Side-chain changes in a nanobody modelled against a CENP-V/GFA protein

The target is a CENP-V/GFA domain-containing protein from Rhodobacterales.

Target sequence: MALDGYCLCGACRYEIDDDAVDWQALCVCESCRRASGAPVVGWMGVARDGFRWTGDEPGRFASSPGVMRSFCPTCGTPLTFSTDKREHQIDVLAATLSDPAVFRPERVDFADEALDWHGLHISLPPSS

Starting nanobody, numbered sequentially along the chain: EVQLVESGGGLVQAGGSLRLSCVASGIDIRLYDIAWYRQPPGNERDWVATIGVRSLYYADSVKGRFTVSRDNAKNTLYLQMNSLEPEDTATYYCWDYLHEIWGQGTLVTVSS

Folding the sequences together gives this model.
Amino acid sequence: MALDGYCLCGACRYEIDDDAVDWQALCVCESCRRASGAPVVGWMGVARDGFRWTGDEPGRFASSPGVMRSFCPTCGTPLTFSTDKREHQIDVLAATLSDPAVFRPERVDFADEALDWHGLHISLPPSS
Amino acid sequence: EVQLVESGGGLVQAGGSLRLSCVASGIDIRLYDIAWYRQPPGNERDWVATIGVRSLYYADSVKGRFTVSRDNAKNTLYLQMNSLEPEDTATYYCWDYLHEIWGQGTLVTVSS
């Protein structure tokens, strides 16, 4: 069963093939916080050949050399991240899934950058 | 601290096989994308293969000849290299994409 997702206004939409999700993680790093405005974000690493835009074309922002972030140009919702260092994958913000309850993060990345004011306790199995 | 240590390199005749190892510490290799790269003498590092959490990718030049696998109990990544050619001569490195950590490399020499 394929996954799908969309931005706040519904203009940008995507689909993900059933077996295309490679990894699932929470990230608390500064770049992710600035890109989203949230203290924690969820990412799915998805095979590029299993990902497609099915609605309006997203806007794109080159945030650093070789890095591309996509967003809805109408409502601003951030949607994806890609880097030329991982050409075979595109990372998708899991909170934009139509059914975000399917998201099962397996690790927390850059945990030492976490903010402590939000009162959330992130408890996942140790990555090592 | 994340560390990657390669081993298993050596001299082999064309048509032969070698198995390289990459032992990881400081991470659980089941949860991260790790790659093999190689640097031919006098050249830049070239991507060889990547093992993701649930995926495998190979450069066209090695498809069908090289295989990546994991031994989770030993936290070790393997590169099985078959049908070796002189053009495969290089220092082979592991790379951790997220942490941007290289191993020290292991030299493979394929003689004609």

All structures and binding changes described here are computational predictions, not experimental observations.

The first step is p.Asp33Asn in the binder's CDR1, where Asp33 hydrogen-bonds to target Gln89 but lies near the similarly charged target Asp22. The change is predicted to strengthen binding and enters the running best. Asn33 keeps the hydrogen bond and also rests against target Arg86. The amide probably relieves charge repulsion while preserving size and polarity.

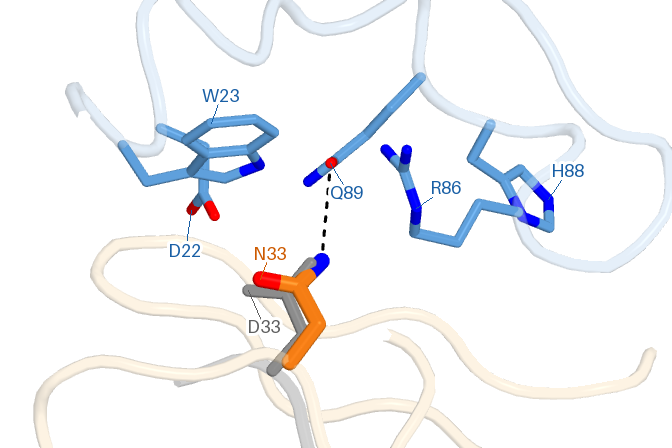
The p.Asp33Asn change, with the old side chain gray, the new one orange, and target residues including Asp22, Arg86 and Gln89 blue. Dashes in these pictures mark polar contacts in a single prediction; the description keeps to bonds found in a majority of the models.

Next, p.Tyr32Phe removes the hydroxyl from a CDR1 ring that lies against target Arg107. The variant ranks worse and is set aside. Phe32 contacts target Arg107 and Ser127, and binder His99 reaches target Ser128, but binder Asn33 loses its hydrogen bond to target Gln89. The cost may therefore be indirect, arising from a shift in how the loop sits.

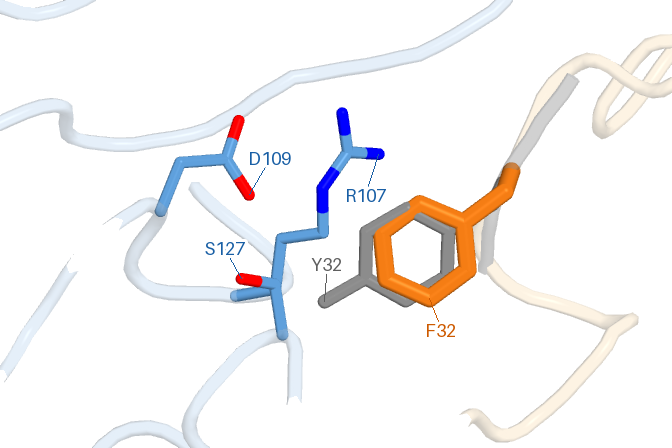
The p.Tyr32Phe change beside target Arg107, Asp109 and Ser127.

In p.Leu31His, the original CDR1 leucine meets target Arg107 through both packing and a backbone hydrogen bond. The change is predicted to diminish binding, so leucine stays. His31 retains only the backbone bond, suggesting that a polar ring fits here less well than an aliphatic chain.

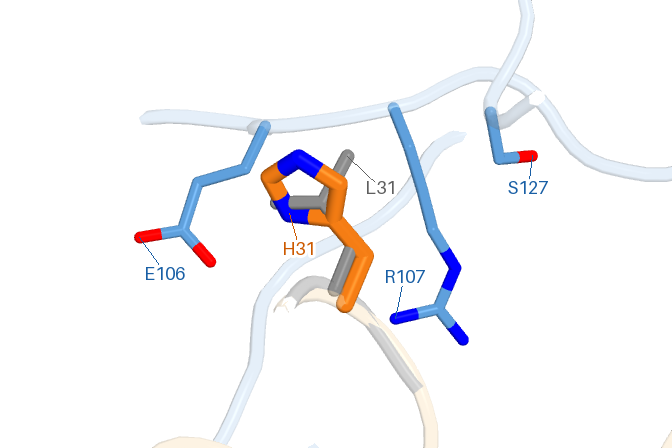
The p.Leu31His change beside target Glu106, Arg107 and Ser127.

The change p.Gly26Val adds a branched side chain at a CDR1 position with no stable target contact. It is predicted to be neutral and is not adopted. Val26 does not engage the target either, which probably explains the indifference.

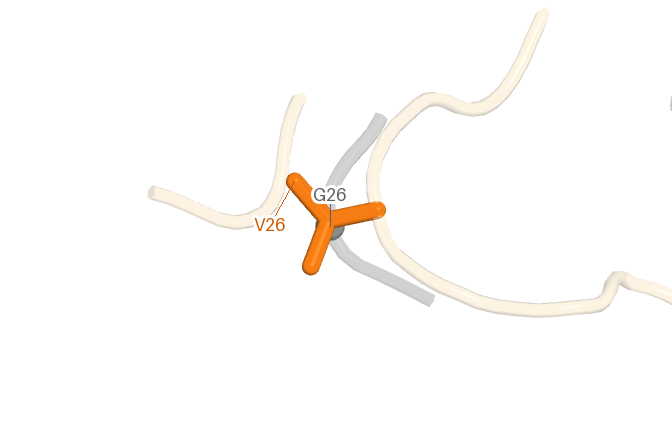
The p.Gly26Val change, with no target residue near enough to be drawn.

In CDR2, p.Ser55Leu replaces a serine that hydrogen-bonds to target Asp22 through both its backbone and its hydroxyl. The change is predicted to stabilize the complex and is carried forward with Asn33. Leu55 preserves the backbone bond and lies against target Ala20 and Asp22. Elsewhere, binder Thr50 engages target His88 and binder Tyr32 reaches target Ser127, while binder Leu31 and Val53 lose some packing. The added nonpolar contact, perhaps helped by these adjustments, appears to outweigh the lost hydroxyl bond.

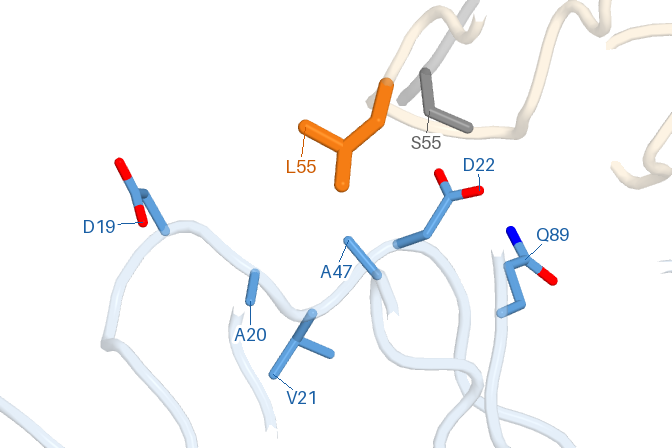
The p.Ser55Leu change among target Ala20, Val21, Asp22 and Ala47.

The next step, p.Leu31Met, alters a CDR1 residue that now holds target Arg107 only through its backbone. Predicted binding is essentially unchanged, and the running best keeps leucine. Met31 maintains the hydrogen bond and restores packing against Arg107, so that packing alone seems to be worth little.

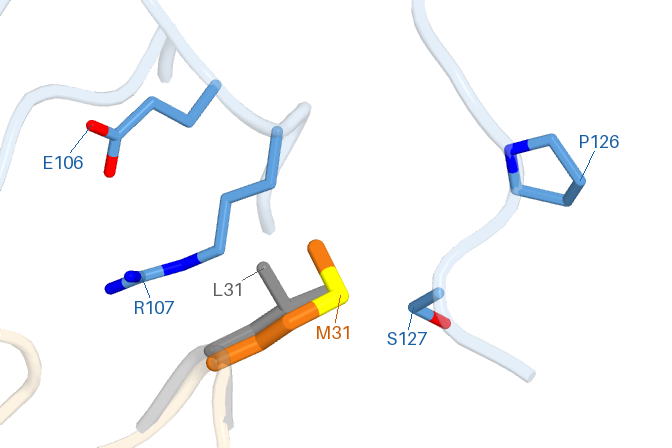
The p.Leu31Met change near target Glu106, Arg107, Pro126 and Ser127.

With p.Asn33Arg, a long, positively charged side chain replaces the CDR1 amide that hydrogen-bonds to target Gln89. The change is predicted to be strongly deleterious and is discarded. Arg33 contacts target Trp23 and Arg86, but gives up the hydrogen bond and brings its charge close to target Arg86 and Arg107. With target charges of both signs nearby, this site probably suits a compact, neutral residue.

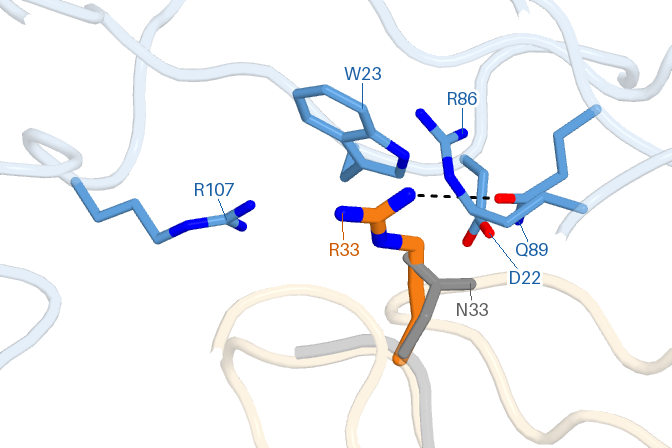
The p.Asn33Arg change among target Trp23, Arg86, Gln89 and Arg107.

The change p.Ile27Leu reshapes a CDR1 side chain that only grazes target Ser128. The variant ranks about level with the running best and is not retained. Leu27 has no persistent target contact, while binder Tyr57 gains packing with target Asp22 and binder Tyr32 leaves target Ser127. Position 27 is probably too peripheral for its branching to matter.

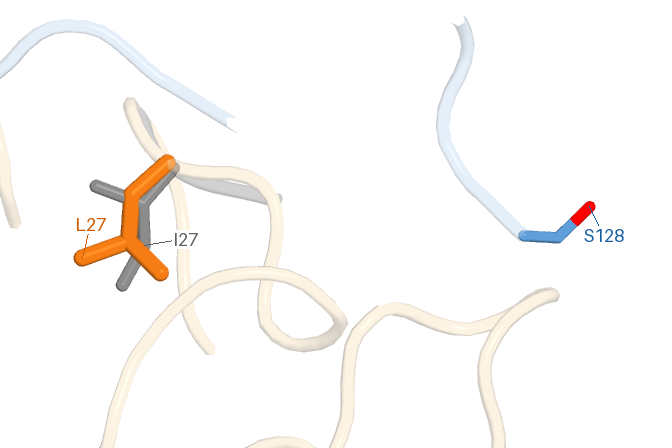
The p.Ile27Leu change near target Ser128.

The combination p.Gly26Met/p.Tyr57Leu/p.His99Tyr spans all three CDRs. Binder Tyr57, in CDR2, hydrogen-bonds to target Asp22 and Gln89 and rests against target Ala47, His88 and Gln89, whereas binder Gly26 and His99 merely brush the target's C-terminal end. Together the changes are predicted to weaken binding greatly, and none is kept. Met26 and Tyr99 remain marginal, and Leu57 makes only glancing contact. Binder Asn33 switches its hydrogen bond from target Gln89 to Trp23, and binder Thr50 and Tyr97 lose packing. Removal of the Tyr57 ring and hydroxyl is a plausible cause, although this step does not isolate it.

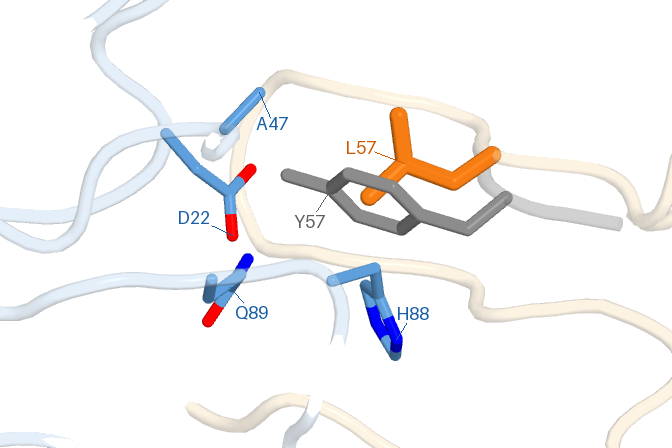
The p.Tyr57Leu change among target Asp22, Ala47, His88 and Gln89.

In p.Gly52Arg, a large side chain is added to a CDR2 glycine in faint contact with target Asp22. The variant ranks far worse, and glycine stays. The complex cannot be modelled reliably, so no new contacts can be assigned. One possibility is that there is no room for arginine, however attractive the nearby acid.

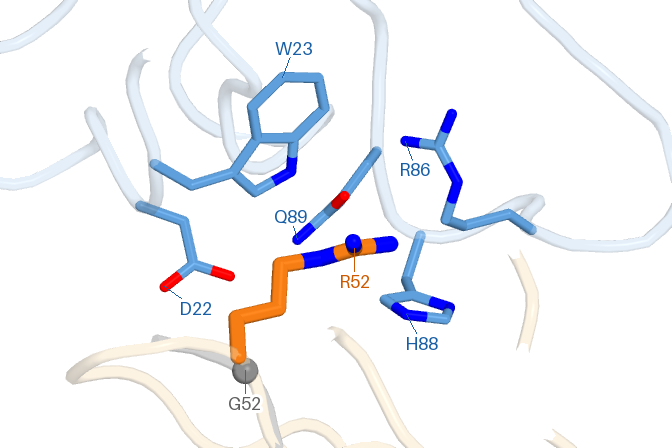
The p.Gly52Arg variant laid onto the earlier design's pose, with target Asp22, Trp23, Arg86, His88 and Gln89.

The step p.Tyr32Phe/p.Gly52Leu/p.Tyr57Trp alters the same glycine and two binder tyrosines: Tyr32, which contacts target Arg107 and Ser127, and Tyr57, which bridges target Asp22 and Gln89. The set is predicted to destabilize the complex severely and is dropped. Again the binder's placement is too uncertain for contacts to be read. Crowding at position 52 would fit both this result and the preceding one, but either ring change could contribute.

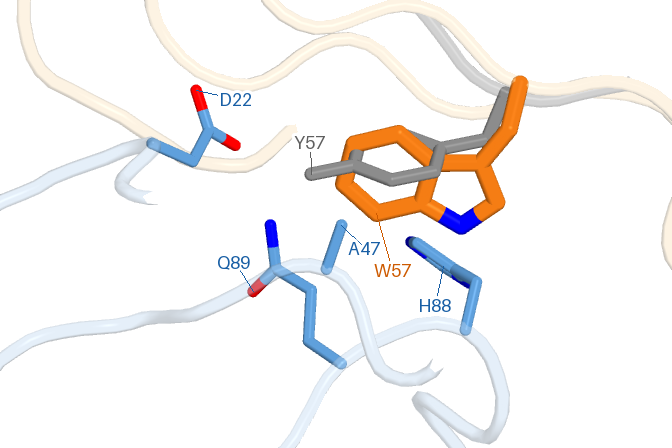
The p.Tyr57Trp change, with the variant laid onto the earlier design's pose, beside target Asp22, Ala47, His88 and Gln89.

Next, p.Tyr32Asp puts a short acid in place of the CDR1 ring lying against target Arg107 and Ser127. It is predicted to weaken binding and is not adopted. Asp32 forms no lasting contact, even with the arginine. Binder Trp95 and His99 gain contacts, but hydrogen bonds from binder Thr50 to target His88 and from binder Tyr57 to target Asp22 disappear. As with phenylalanine, bonds elsewhere suffer, suggesting that the whole tyrosine helps to seat the binder.

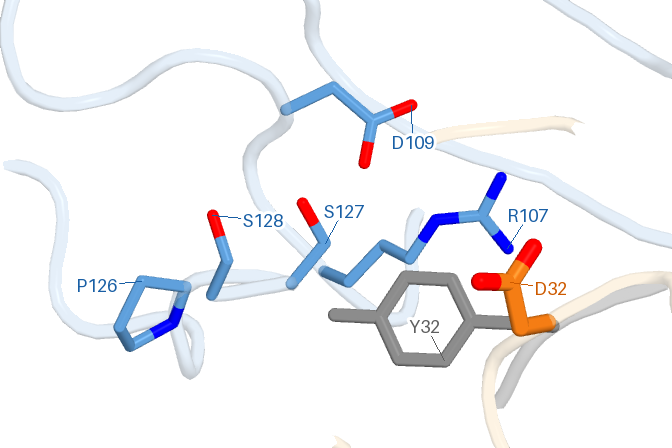
The p.Tyr32Asp change near target Arg107, Asp109 and Ser127.

The change p.Val53Leu lengthens a CDR2 residue that touches target Trp23 and makes a backbone hydrogen bond to target Asp22. Its predicted effect is neutral, and valine remains. Leu53 reproduces both interactions, so either aliphatic side chain seems adequate.

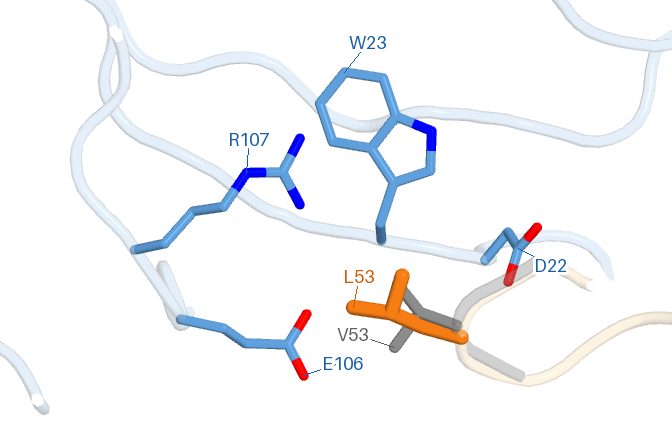
The p.Val53Leu change among target Asp22, Trp23, Glu106 and Arg107.

With p.Leu55Phe, an aromatic ring replaces the CDR2 leucine resting against target Ala20 and Asp22. The variant ranks worse, leaving the running best as it is. Phe55 keeps those contacts and the backbone bond, and also reaches target Val21 and Ala47. However, binder Thr50 and Tyr57 lose their hydrogen bonds to target His88 and Asp22, respectively. The ring may gain its extra contact by displacing its neighbours.

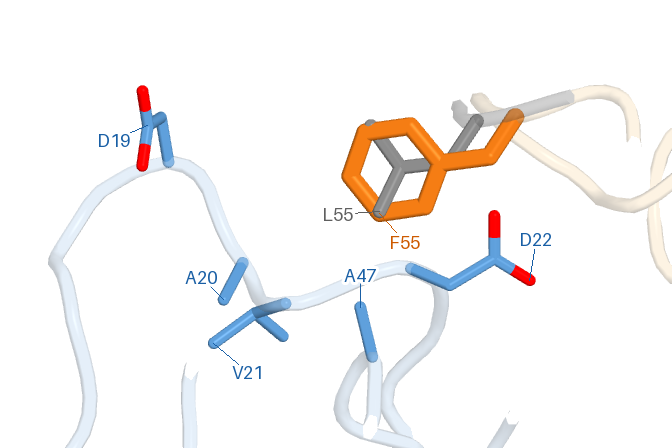
The p.Leu55Phe change among target Ala20, Val21, Asp22 and Ala47.

The set p.Asp28Leu/p.Asn33Asp/p.Leu56Thr alters binder Asn33, the partner of target Gln89, along with residues in CDR1 and CDR2 that lack stable target contacts. It ranks about the same and is not carried forward. Leu28 and Thr56 stay unengaged, while Asp33 bonds to Gln89 and again sits near target Asp22. Packing shifts around binder Tyr57 and Tyr97, and binder Thr50 loses its hydrogen bond. The contacts do not explain why the acid is tolerated here; the accompanying changes or the presence of Leu55 may offset its cost.

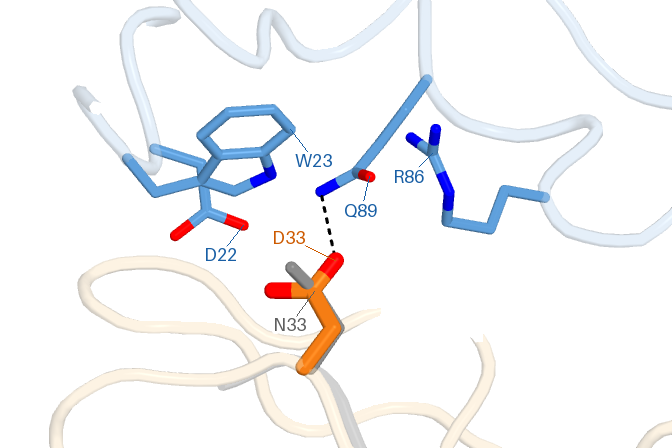
The p.Asn33Asp change among target Asp22, Trp23, Arg86 and Gln89.

The step p.Leu31Met/p.His99Arg/p.Glu100Asp combines changes in CDR1 and CDR3. Binder Leu31 makes its backbone bond to target Arg107, His99 skims target Ser127 and Ser128, and binder Glu100 has no regular partner. The combination is predicted to boost binding and becomes the running best. Met31 keeps the backbone bond and lies against target Glu106, while binder Arg99 has no stable contact and Asp100 just reaches target Lys85. Binder Tyr57 and Trp95 gain packing with target Asp22 and Lys85, respectively, as binder Tyr32 and Tyr97 lose some. Because p.Leu31Met alone is predicted to be neutral, the gain probably needs at least one CDR3 change, but the contacts offer no clear mechanism.

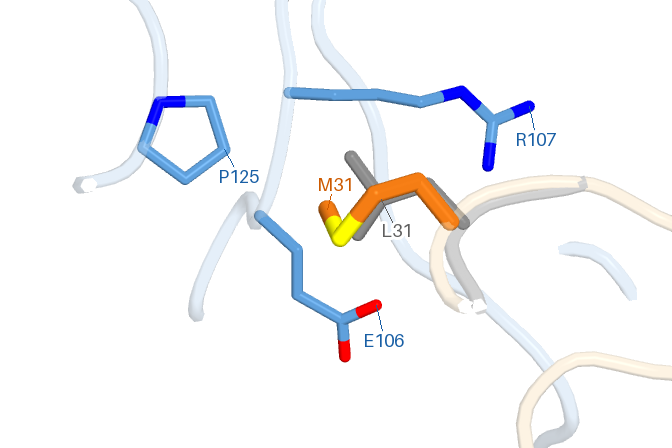
The p.Leu31Met change near target Glu106, Arg107 and Pro125.

The best design overall carries p.Leu31Met/p.Asp33Asn/p.Ser55Leu/p.His99Arg/p.Glu100Asp. It ranks far better than the starting nanobody, and its interface is predicted with confidence.

Final sequence: EVQLVESGGGLVQAGGSLRLSCVASGIDIRMYNIAWYRQPPGNERDWVATIGVRLLYYADSVKGRFTVSRDNAKNTLYLQMNSLEPEDTATYYCWDYLRDIWGQGTLVTVSS

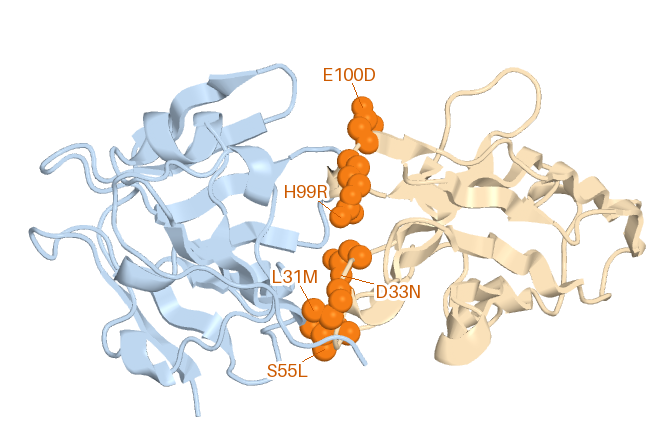
The whole final complex, with the target pale blue, the binder pale orange, and side chains that differ from the start as orange spheres.

The predictions favor a binder whose CDR2 gathers around target Asp22, with backbone hydrogen bonds from positions 53 to 55. Valine or leucine serves at 53, against target Trp23, and leucine is preferred to serine or phenylalanine at 55. Glycine is best kept at 52, as is tyrosine at 57, where it links target Asp22, His88 and Gln89, although Tyr57 is varied only in combinations. In CDR1, the predictions favor tyrosine at 32 against target Arg107, a small neutral amide at 33 facing target Gln89, and leucine or methionine at 31. Binder Met31, Arg99 and Asp100 are supported as an improvement only as a group.

Other modelled contacts come from positions never varied here. Binder Arg54 forms a salt bridge with target Glu106; framework Tyr37 and CDR3 Trp95 meet target Lys85; binder Trp47 and Thr50 meet target His88; and binder Tyr97 and Leu98 cover target Thr83, Arg86, Asp109 and Phe110. The predictions argue against bulk at binder position 52, arginine at 33, histidine at 31, and phenylalanine or aspartate at 32. They also caution against enlarging a side chain for extra contact when neighbouring hydrogen bonds are lost in exchange.